Researcher: A phenylalanine on a helix of the ribonuclease P protein component from Salibacterium sits ringed by nanobody side chains.

The target sequence is: MKKAYRIKKNHEFSRIFEKGRSSANRQFVIYVMDNSRNDYYRTGLTVSRKMGNAVTRNRIKRLLREVLRDIDSQIEVGRDYIIIARKPVADMDYAQIKKSLKHVMNVAGVLRKRDNHK

The starting nanobody is: QVQLQESGGGSVQAGGSLKLSCAASGRTSSISAYGWFRQAPGQDREFVATIFLDDVTSYADSVKGRFTISRDNAKNTGYLQMNSLKPEDTAVYYCAAKLLTTGRSPGKTLYWGQGTQVTVSS

Predicted complex (target, then binder):
Amino acid sequence: MKKAYRIKKNHEFSRIFEKGRSSANRQFVIYVMDNSRNDYYRTGLTVSRKMGNAVTRNRIKRLLREVLRDIDSQIEVGRDYIIIARKPVADMDYAQIKKSLKHVMNVAGVLRKRDNHK
Amino acid sequence: QVQLQESGGGSVQAGGSLKLSCAASGRTSSISAYGWFRQAPGQDREFVATIFLDDVTSYADSVKGRFTISRDNAKNTGYLQMNSLKPEDTAVYYCAAKLLTTGRSPGKTLYWGQGTQVTVSS
């Protein structure tokens, strides 16, 4: 089962804008749209141009993909997500990014229950 | 609650330019994104452009390179600069604003303006 897909098509962005909901913290904006017929989730990752040059933005995109892989089991499936990294992310390490990304996903109500263990 | 008022529409010859404005009022601090959509007679409403927080943008393929979306958060206003206009761009243009929310079922998050007519003649 594929766990995540990248969103690249313009009409998918417009659907998420029109029918999705959004939440934010100081580091991230997240848009969420239901696709409840799927047993997977998809993500679009975007980094603010205010963050820096292309090298910096690509490094942040790589870190975000690694964090998403790390927390994959905690992310609700049946949804499409657009995640926008804001300027402060440029100065953050992996642990700080992971904490903040989980925070904004919790604000958006898209994290699975914390007690999935017996 | 947010209200949106478009302005800047009008008639122009092909190749011309127009700049649309979308003035927001009400609870504008919650606006996470502005969008522009358009609808020509007898057609479905179509996406034109969006601008998110921190000026992240997305455009329909039909307008890339000709249209530029922008926002001024101090004035609570979104903009659409339309250059190299074609007769096919003739439509009513609608501004939309998306609001930030929390949780799974936040209520109404998308607000629309009333539209402004853009007419491009040959």

Modeller: That residue is target F17, numbering each chain sequentially, without an antibody scheme. All structures and binding outcomes here are computed estimates, and none has been measured. Each candidate is compared with the parent, the best design so far, and replacements are always in the binder.

Researcher: In CDR3, T101 hydrogen-bonds to target S22 and S23, while R104 forms a salt bridge with target E76 near the positive R79. What do T101V and R104M do?

Modeller: The candidate scores about level with the parent, which stays. V101 keeps the backbone bonds, and M104 lies against target R21, R79 and G109. That packing and reduced charge repulsion may offset the lost salt bridge.

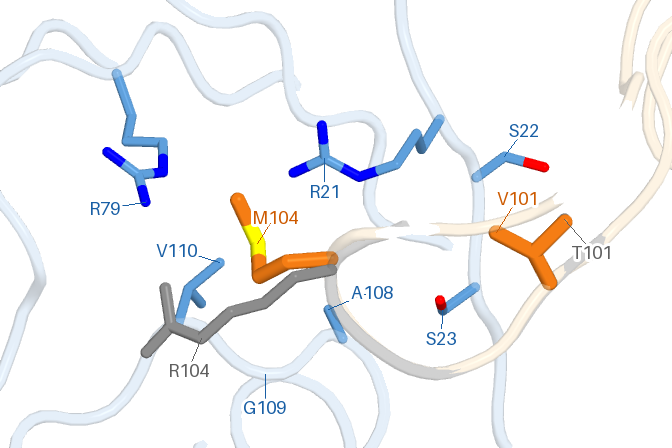
T101V and R104M near target R21, S22, S23, R79 and G109, with old side chains gray, new ones orange and target residues blue. These views use one predicted model apiece and draw its polar contacts as dashes; the text counts only contacts that most of the models share.

Researcher: What about T101S together with S58N, where the CDR2 serine only grazes target N10 and F13?

Modeller: This pair scores above the parent, and both carry forward. S101 keeps threonine's bonds, while N58 rests against both target residues and hydrogen-bonds to the N10 backbone. The longer amide plausibly helps, though neither replacement is isolated.

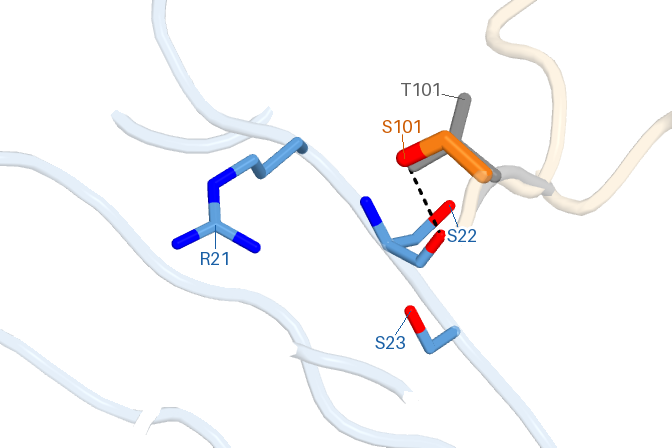
T101S beside target R21, S22 and S23.

Researcher: Y59 in CDR2 hardly reaches target N10. How does Y59N fare?

Modeller: It scores about the same, so the parent stands. Asparagine makes equally little contact, which probably explains the tie.

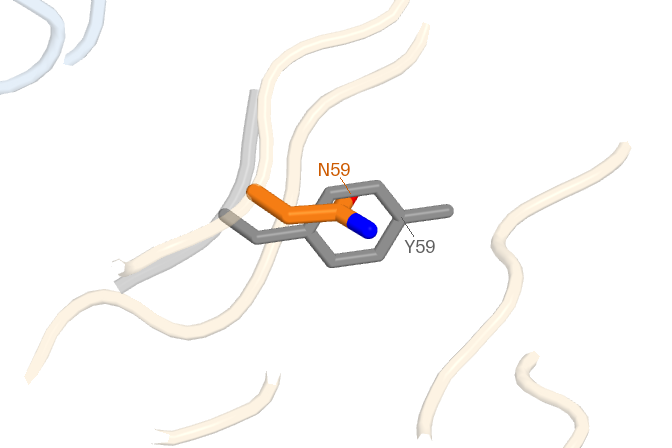
Y59N, with no target residue close enough to draw.

Researcher: In CDR3, A96 lies against target F17 and T109 skims target G20. What follows from A96I with T109E?

Modeller: The candidate scores far below the parent. I96 still meets F17 and E109 meets target R21, but the loop loses contacts with target S23 and V107. Added bulk or charge may displace it.

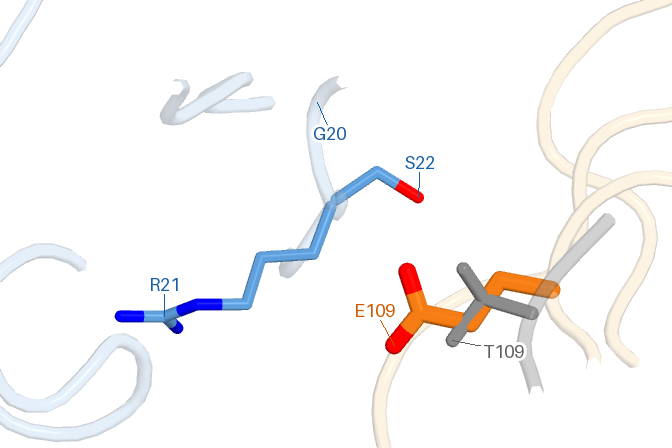
T109E beside target G20, R21 and S22.

Researcher: L100 in CDR3 covers target S22 to A24, and R104 bonds to target R21, E76 and G109. What of L100F and R104Y?

Modeller: Together they score below the parent. F100 covers the same strand, but Y104 finds no stable contact, making the lost arginine the likelier cause.

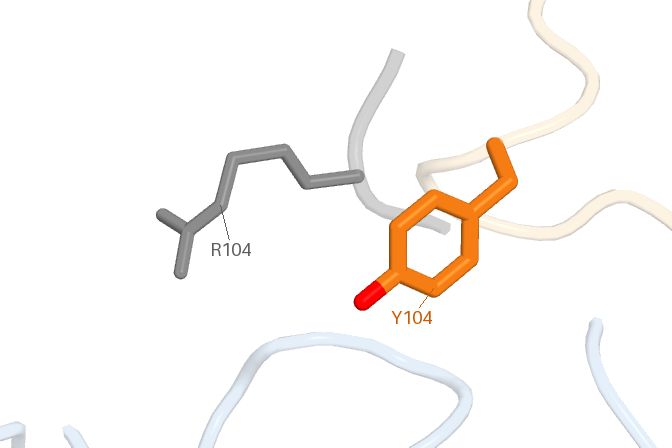
R104Y, with the old binder overlaid on the new pose and no target residue close enough to draw.

Researcher: And R104K with T102L, where the CDR3 threonine leans on target V107?

Modeller: That also scores below the parent. Neither new residue holds a steady contact, suggesting that positive charge alone cannot stand in for arginine's reach and hydrogen bonding, although the leucine may share responsibility.

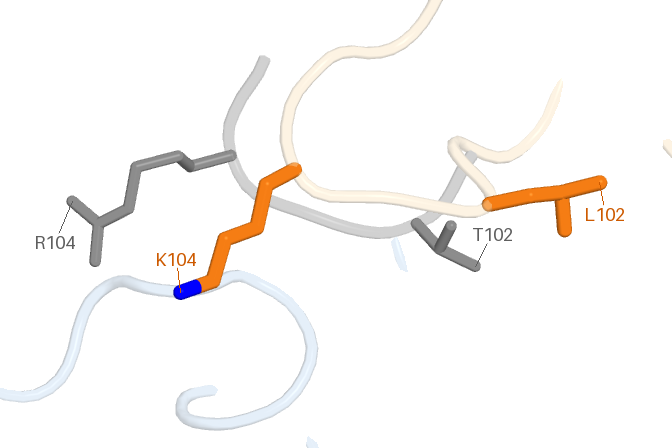
R104K and T102L, with the old binder overlaid on the new pose and no target residue close enough to draw.

Researcher: V56 in CDR2 touches target F13, T46 and I84. K98 in CDR3 lies along target F17 and bonds to the backbone there and at G20. How do V56F and K98S do?

Modeller: They score roughly even with the parent and are not kept. F56 touches the same patch, while S98 touches F17 without the hydrogen bonds. A gain and a loss may cancel.

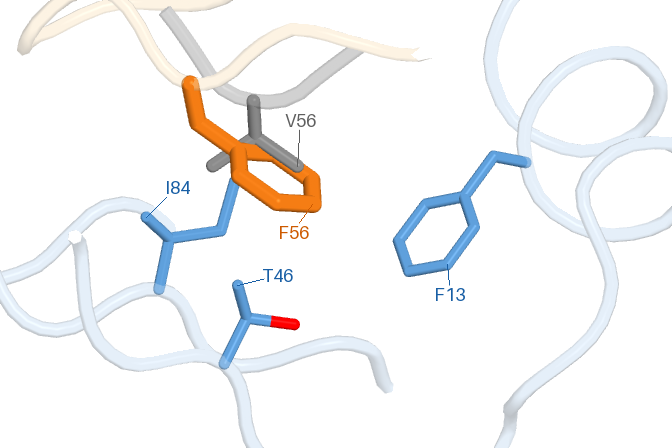
V56F against target F13, T46 and I84.

Researcher: D54 in CDR2 touches target S48 and forms a salt bridge with target R86. What does D54E do?

Modeller: It scores above the parent and takes its place. E54 keeps the salt bridge, hydrogen-bonds to S48 and reaches target I84. The extra methylene probably positions the acid better.

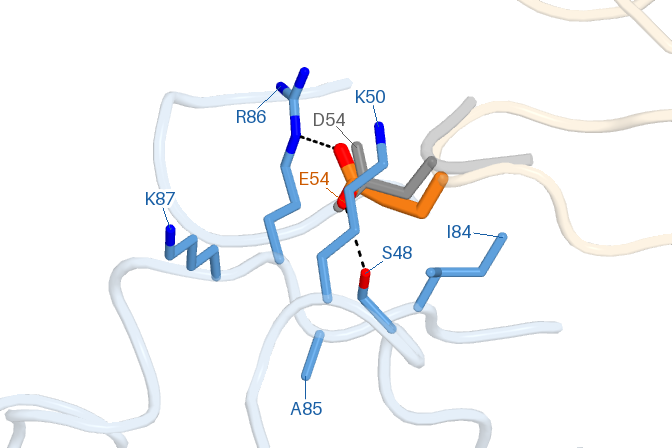
D54E among target S48, K50, I84, R86 and K87.

Researcher: Y59 still only brushes target N10. What does Y59N do in this parent?

Modeller: Here it scores below. The N59 backbone bonds to N10, but binder E54 loses target R86 and binder F52 loses target F13. The effect seems to depend on how the surrounding loop settles.

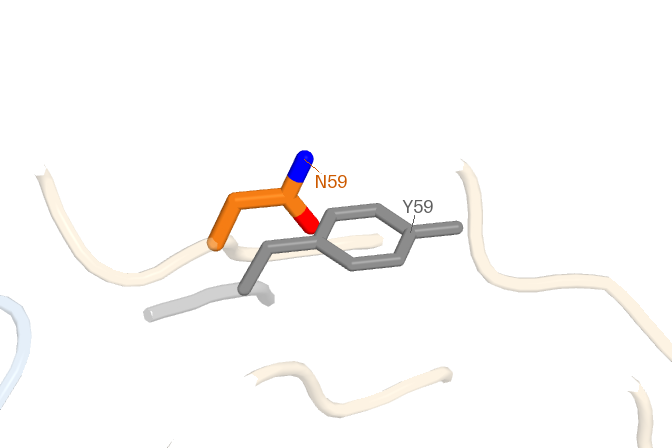
Y59N, with no target residue within drawing range.

Researcher: Suppose E54D comes with R104W, changing the residues that pair with target R86 and E76?

Modeller: The result scores below the parent. D54 keeps its salt bridge but loses the bond to target S48 and the contact with I84, while W104 has no lasting partner. Undoing the earlier gain probably costs something, so tryptophan's share is unclear.

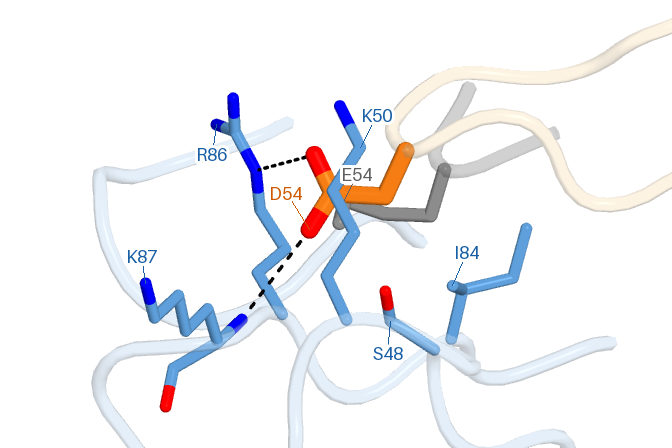
E54D among target S48, K50, I84, R86 and K87.

Researcher: F52 in CDR2 nestles among target F13, F17, Y31 and I84. What about F52Y with E54D?

Modeller: This candidate scores below the parent too. Y52 keeps only Y31 and I84, and D54 still pairs with target R86. A hydroxyl may suit this hydrophobic patch poorly, but the shorter acid could explain the drop by itself.

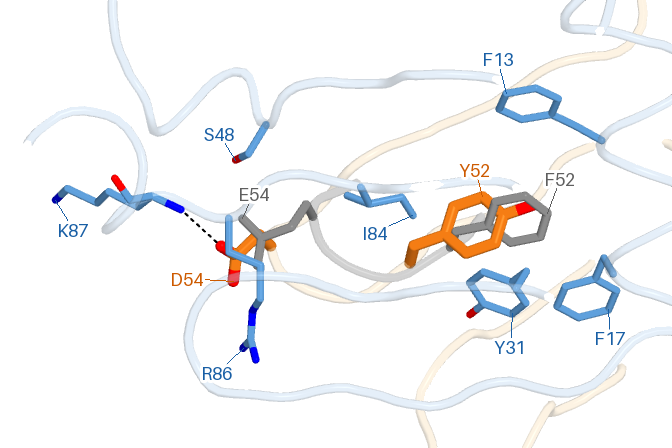
F52Y and E54D near target F13, F17, Y31, S48, I84 and R86.

Researcher: Y34 and G35 in CDR1 sit at the fringe of target F17. How do Y34D and G35R fare?

Modeller: They score far below the parent, and no reliable bound arrangement emerges. Contacts therefore cannot explain it, though charges here might disturb the nanobody's fold or the surface receiving F17.

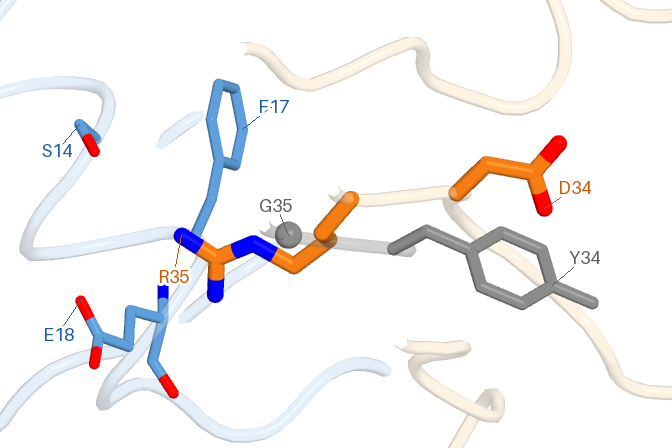
Y34D and G35R with target S14, F17 and E18.

Researcher: S32 in CDR1 hydrogen-bonds to target S22 and Y31, and L100 lies along target S22 to A24. What happens with S32K and L100I?

Modeller: The pair scores far below the parent. I100 keeps leucine's contacts, but K32 loses both bonds and scarcely meets Y31. Lysine is perhaps too long for this spot, though its effect is not isolated.

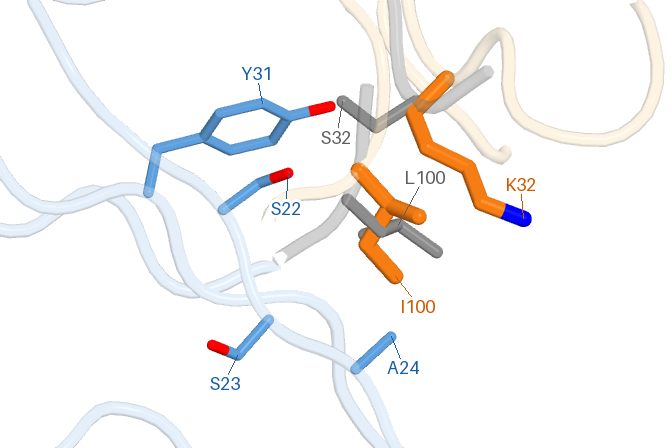
S32K and L100I beside target S22, S23, A24 and Y31.

Researcher: In CDR3, A96 and L110 both touch target F17, and L110 also touches target E18. What about A96I with L110R?

Modeller: That scores far below the parent as well. I96 still meets F17, but R110 leaves it for the backbone of target E18 and for K19. Both candidates containing A96I drop steeply, suggesting crowding, although each carries another replacement.

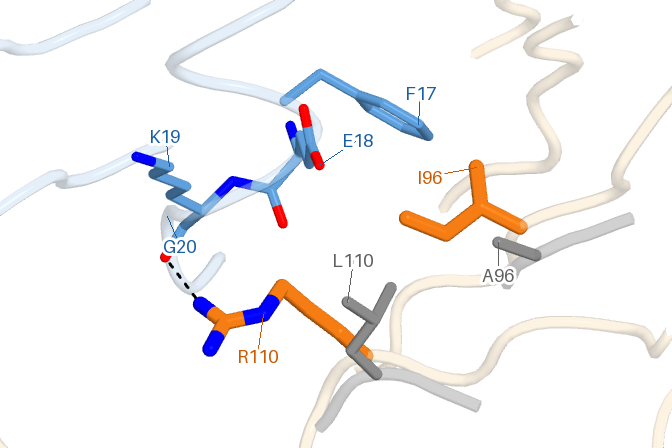
A96I and L110R near target F17, E18, K19 and G20.

Researcher: V56 now touches target T46 and I84, and Y59 remains at the edge of target N10. How do V56F and Y59N do together?

Modeller: They score above the parent, and both are kept. F56 spans target F13, T46, I82 and I84, and the N59 backbone bonds to N10, although binder E54 loses its salt bridge. Since Y59N alone scores below the same parent, F56 makes the difference here, probably by filling the hydrophobic patch. Whether it needs N59 is unresolved.

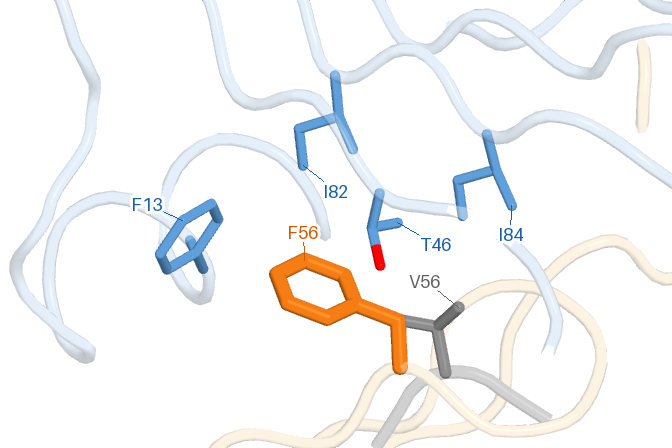
V56F against target F13, T46, I82 and I84.

Researcher: N59 bonds to target N10, and S101 holds target S22 through both backbone and hydroxyl. What do N59Q and S101F give?

Modeller: A candidate that scores below the parent. The backbone bonds persist and F101 meets target R21, but the hydroxyl bond goes and binder R104 stops resting against target G109. Valine's earlier tie without a hydroxyl suggests that ring bulk, or the glutamine, is responsible.

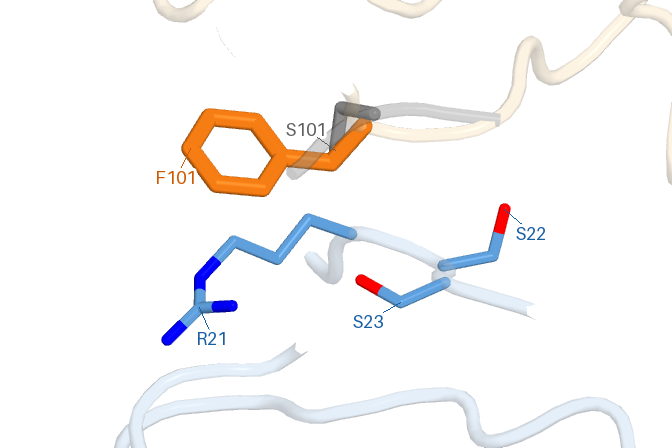
S101F beside target R21, S22 and S23.

Researcher: And S32V, at the serine bonded to target S22 and Y31?

Modeller: It scores on a par with the parent, which stays. V32 loses the S22 bond but keeps its backbone bond and packing with Y31, so compactness may matter more than the hydroxyl.

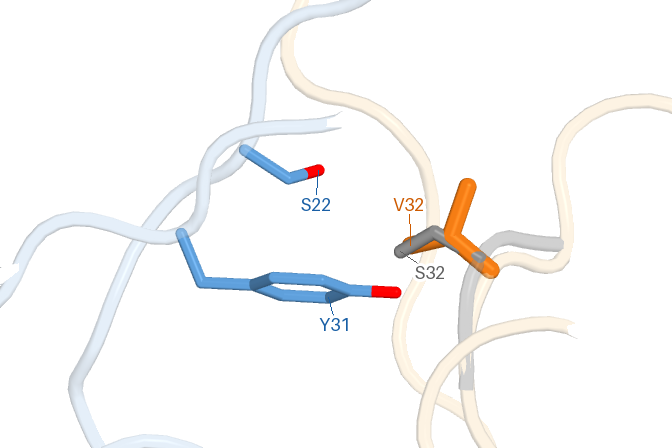
S32V beside target S22 and Y31.

Researcher: Which design is best overall?

Modeller: The one carrying D54E, V56F, S58N, Y59N and T101S. It scores far above the start, with a confidently predicted interface.

Its sequence is: QVQLQESGGGSVQAGGSLKLSCAASGRTSSISAYGWFRQAPGQDREFVATIFLEDFTNNADSVKGRFTISRDNAKNTGYLQMNSLKPEDTAVYYCAAKLLSTGRSPGKTLYWGQGTQVTVSS

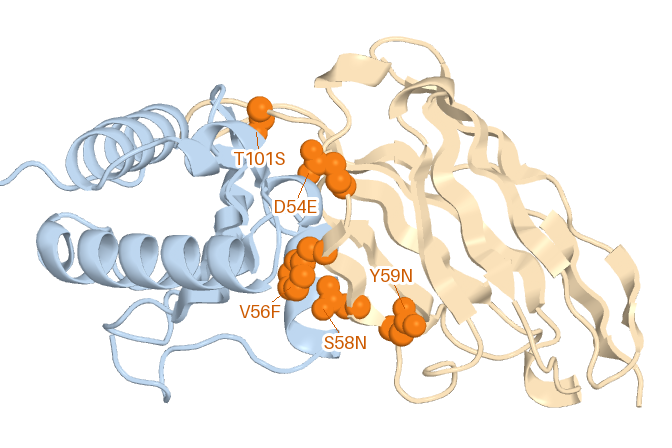
The final complex, with the target pale blue, the binder pale orange and side chains that differ from the start as orange spheres.

Researcher: What does this target want from a binder?

Modeller: The predictions favor a largely nonpolar cradle for target F17, formed by binder A33, F37, T50, F52, A96, K98 and L110. In CDR2, they favor phenylalanines at 52 and 56 over target F13 and I82, glutamate at 54 reaching target S48, and probably asparagine at 58 beside target N10. Binder position 59 depends on its neighbors.

Along the target strand around S22, they favor backbone pairing, with compact residues at binder 32 and 101. At binder 104, arginine or methionine maintains contact, whereas lysine and the aromatics tried do not. Mostly on the evidence of paired replacements, they disfavor added bulk at binder 96, a ring at 101, and charges at 32, 34, 35 or 110.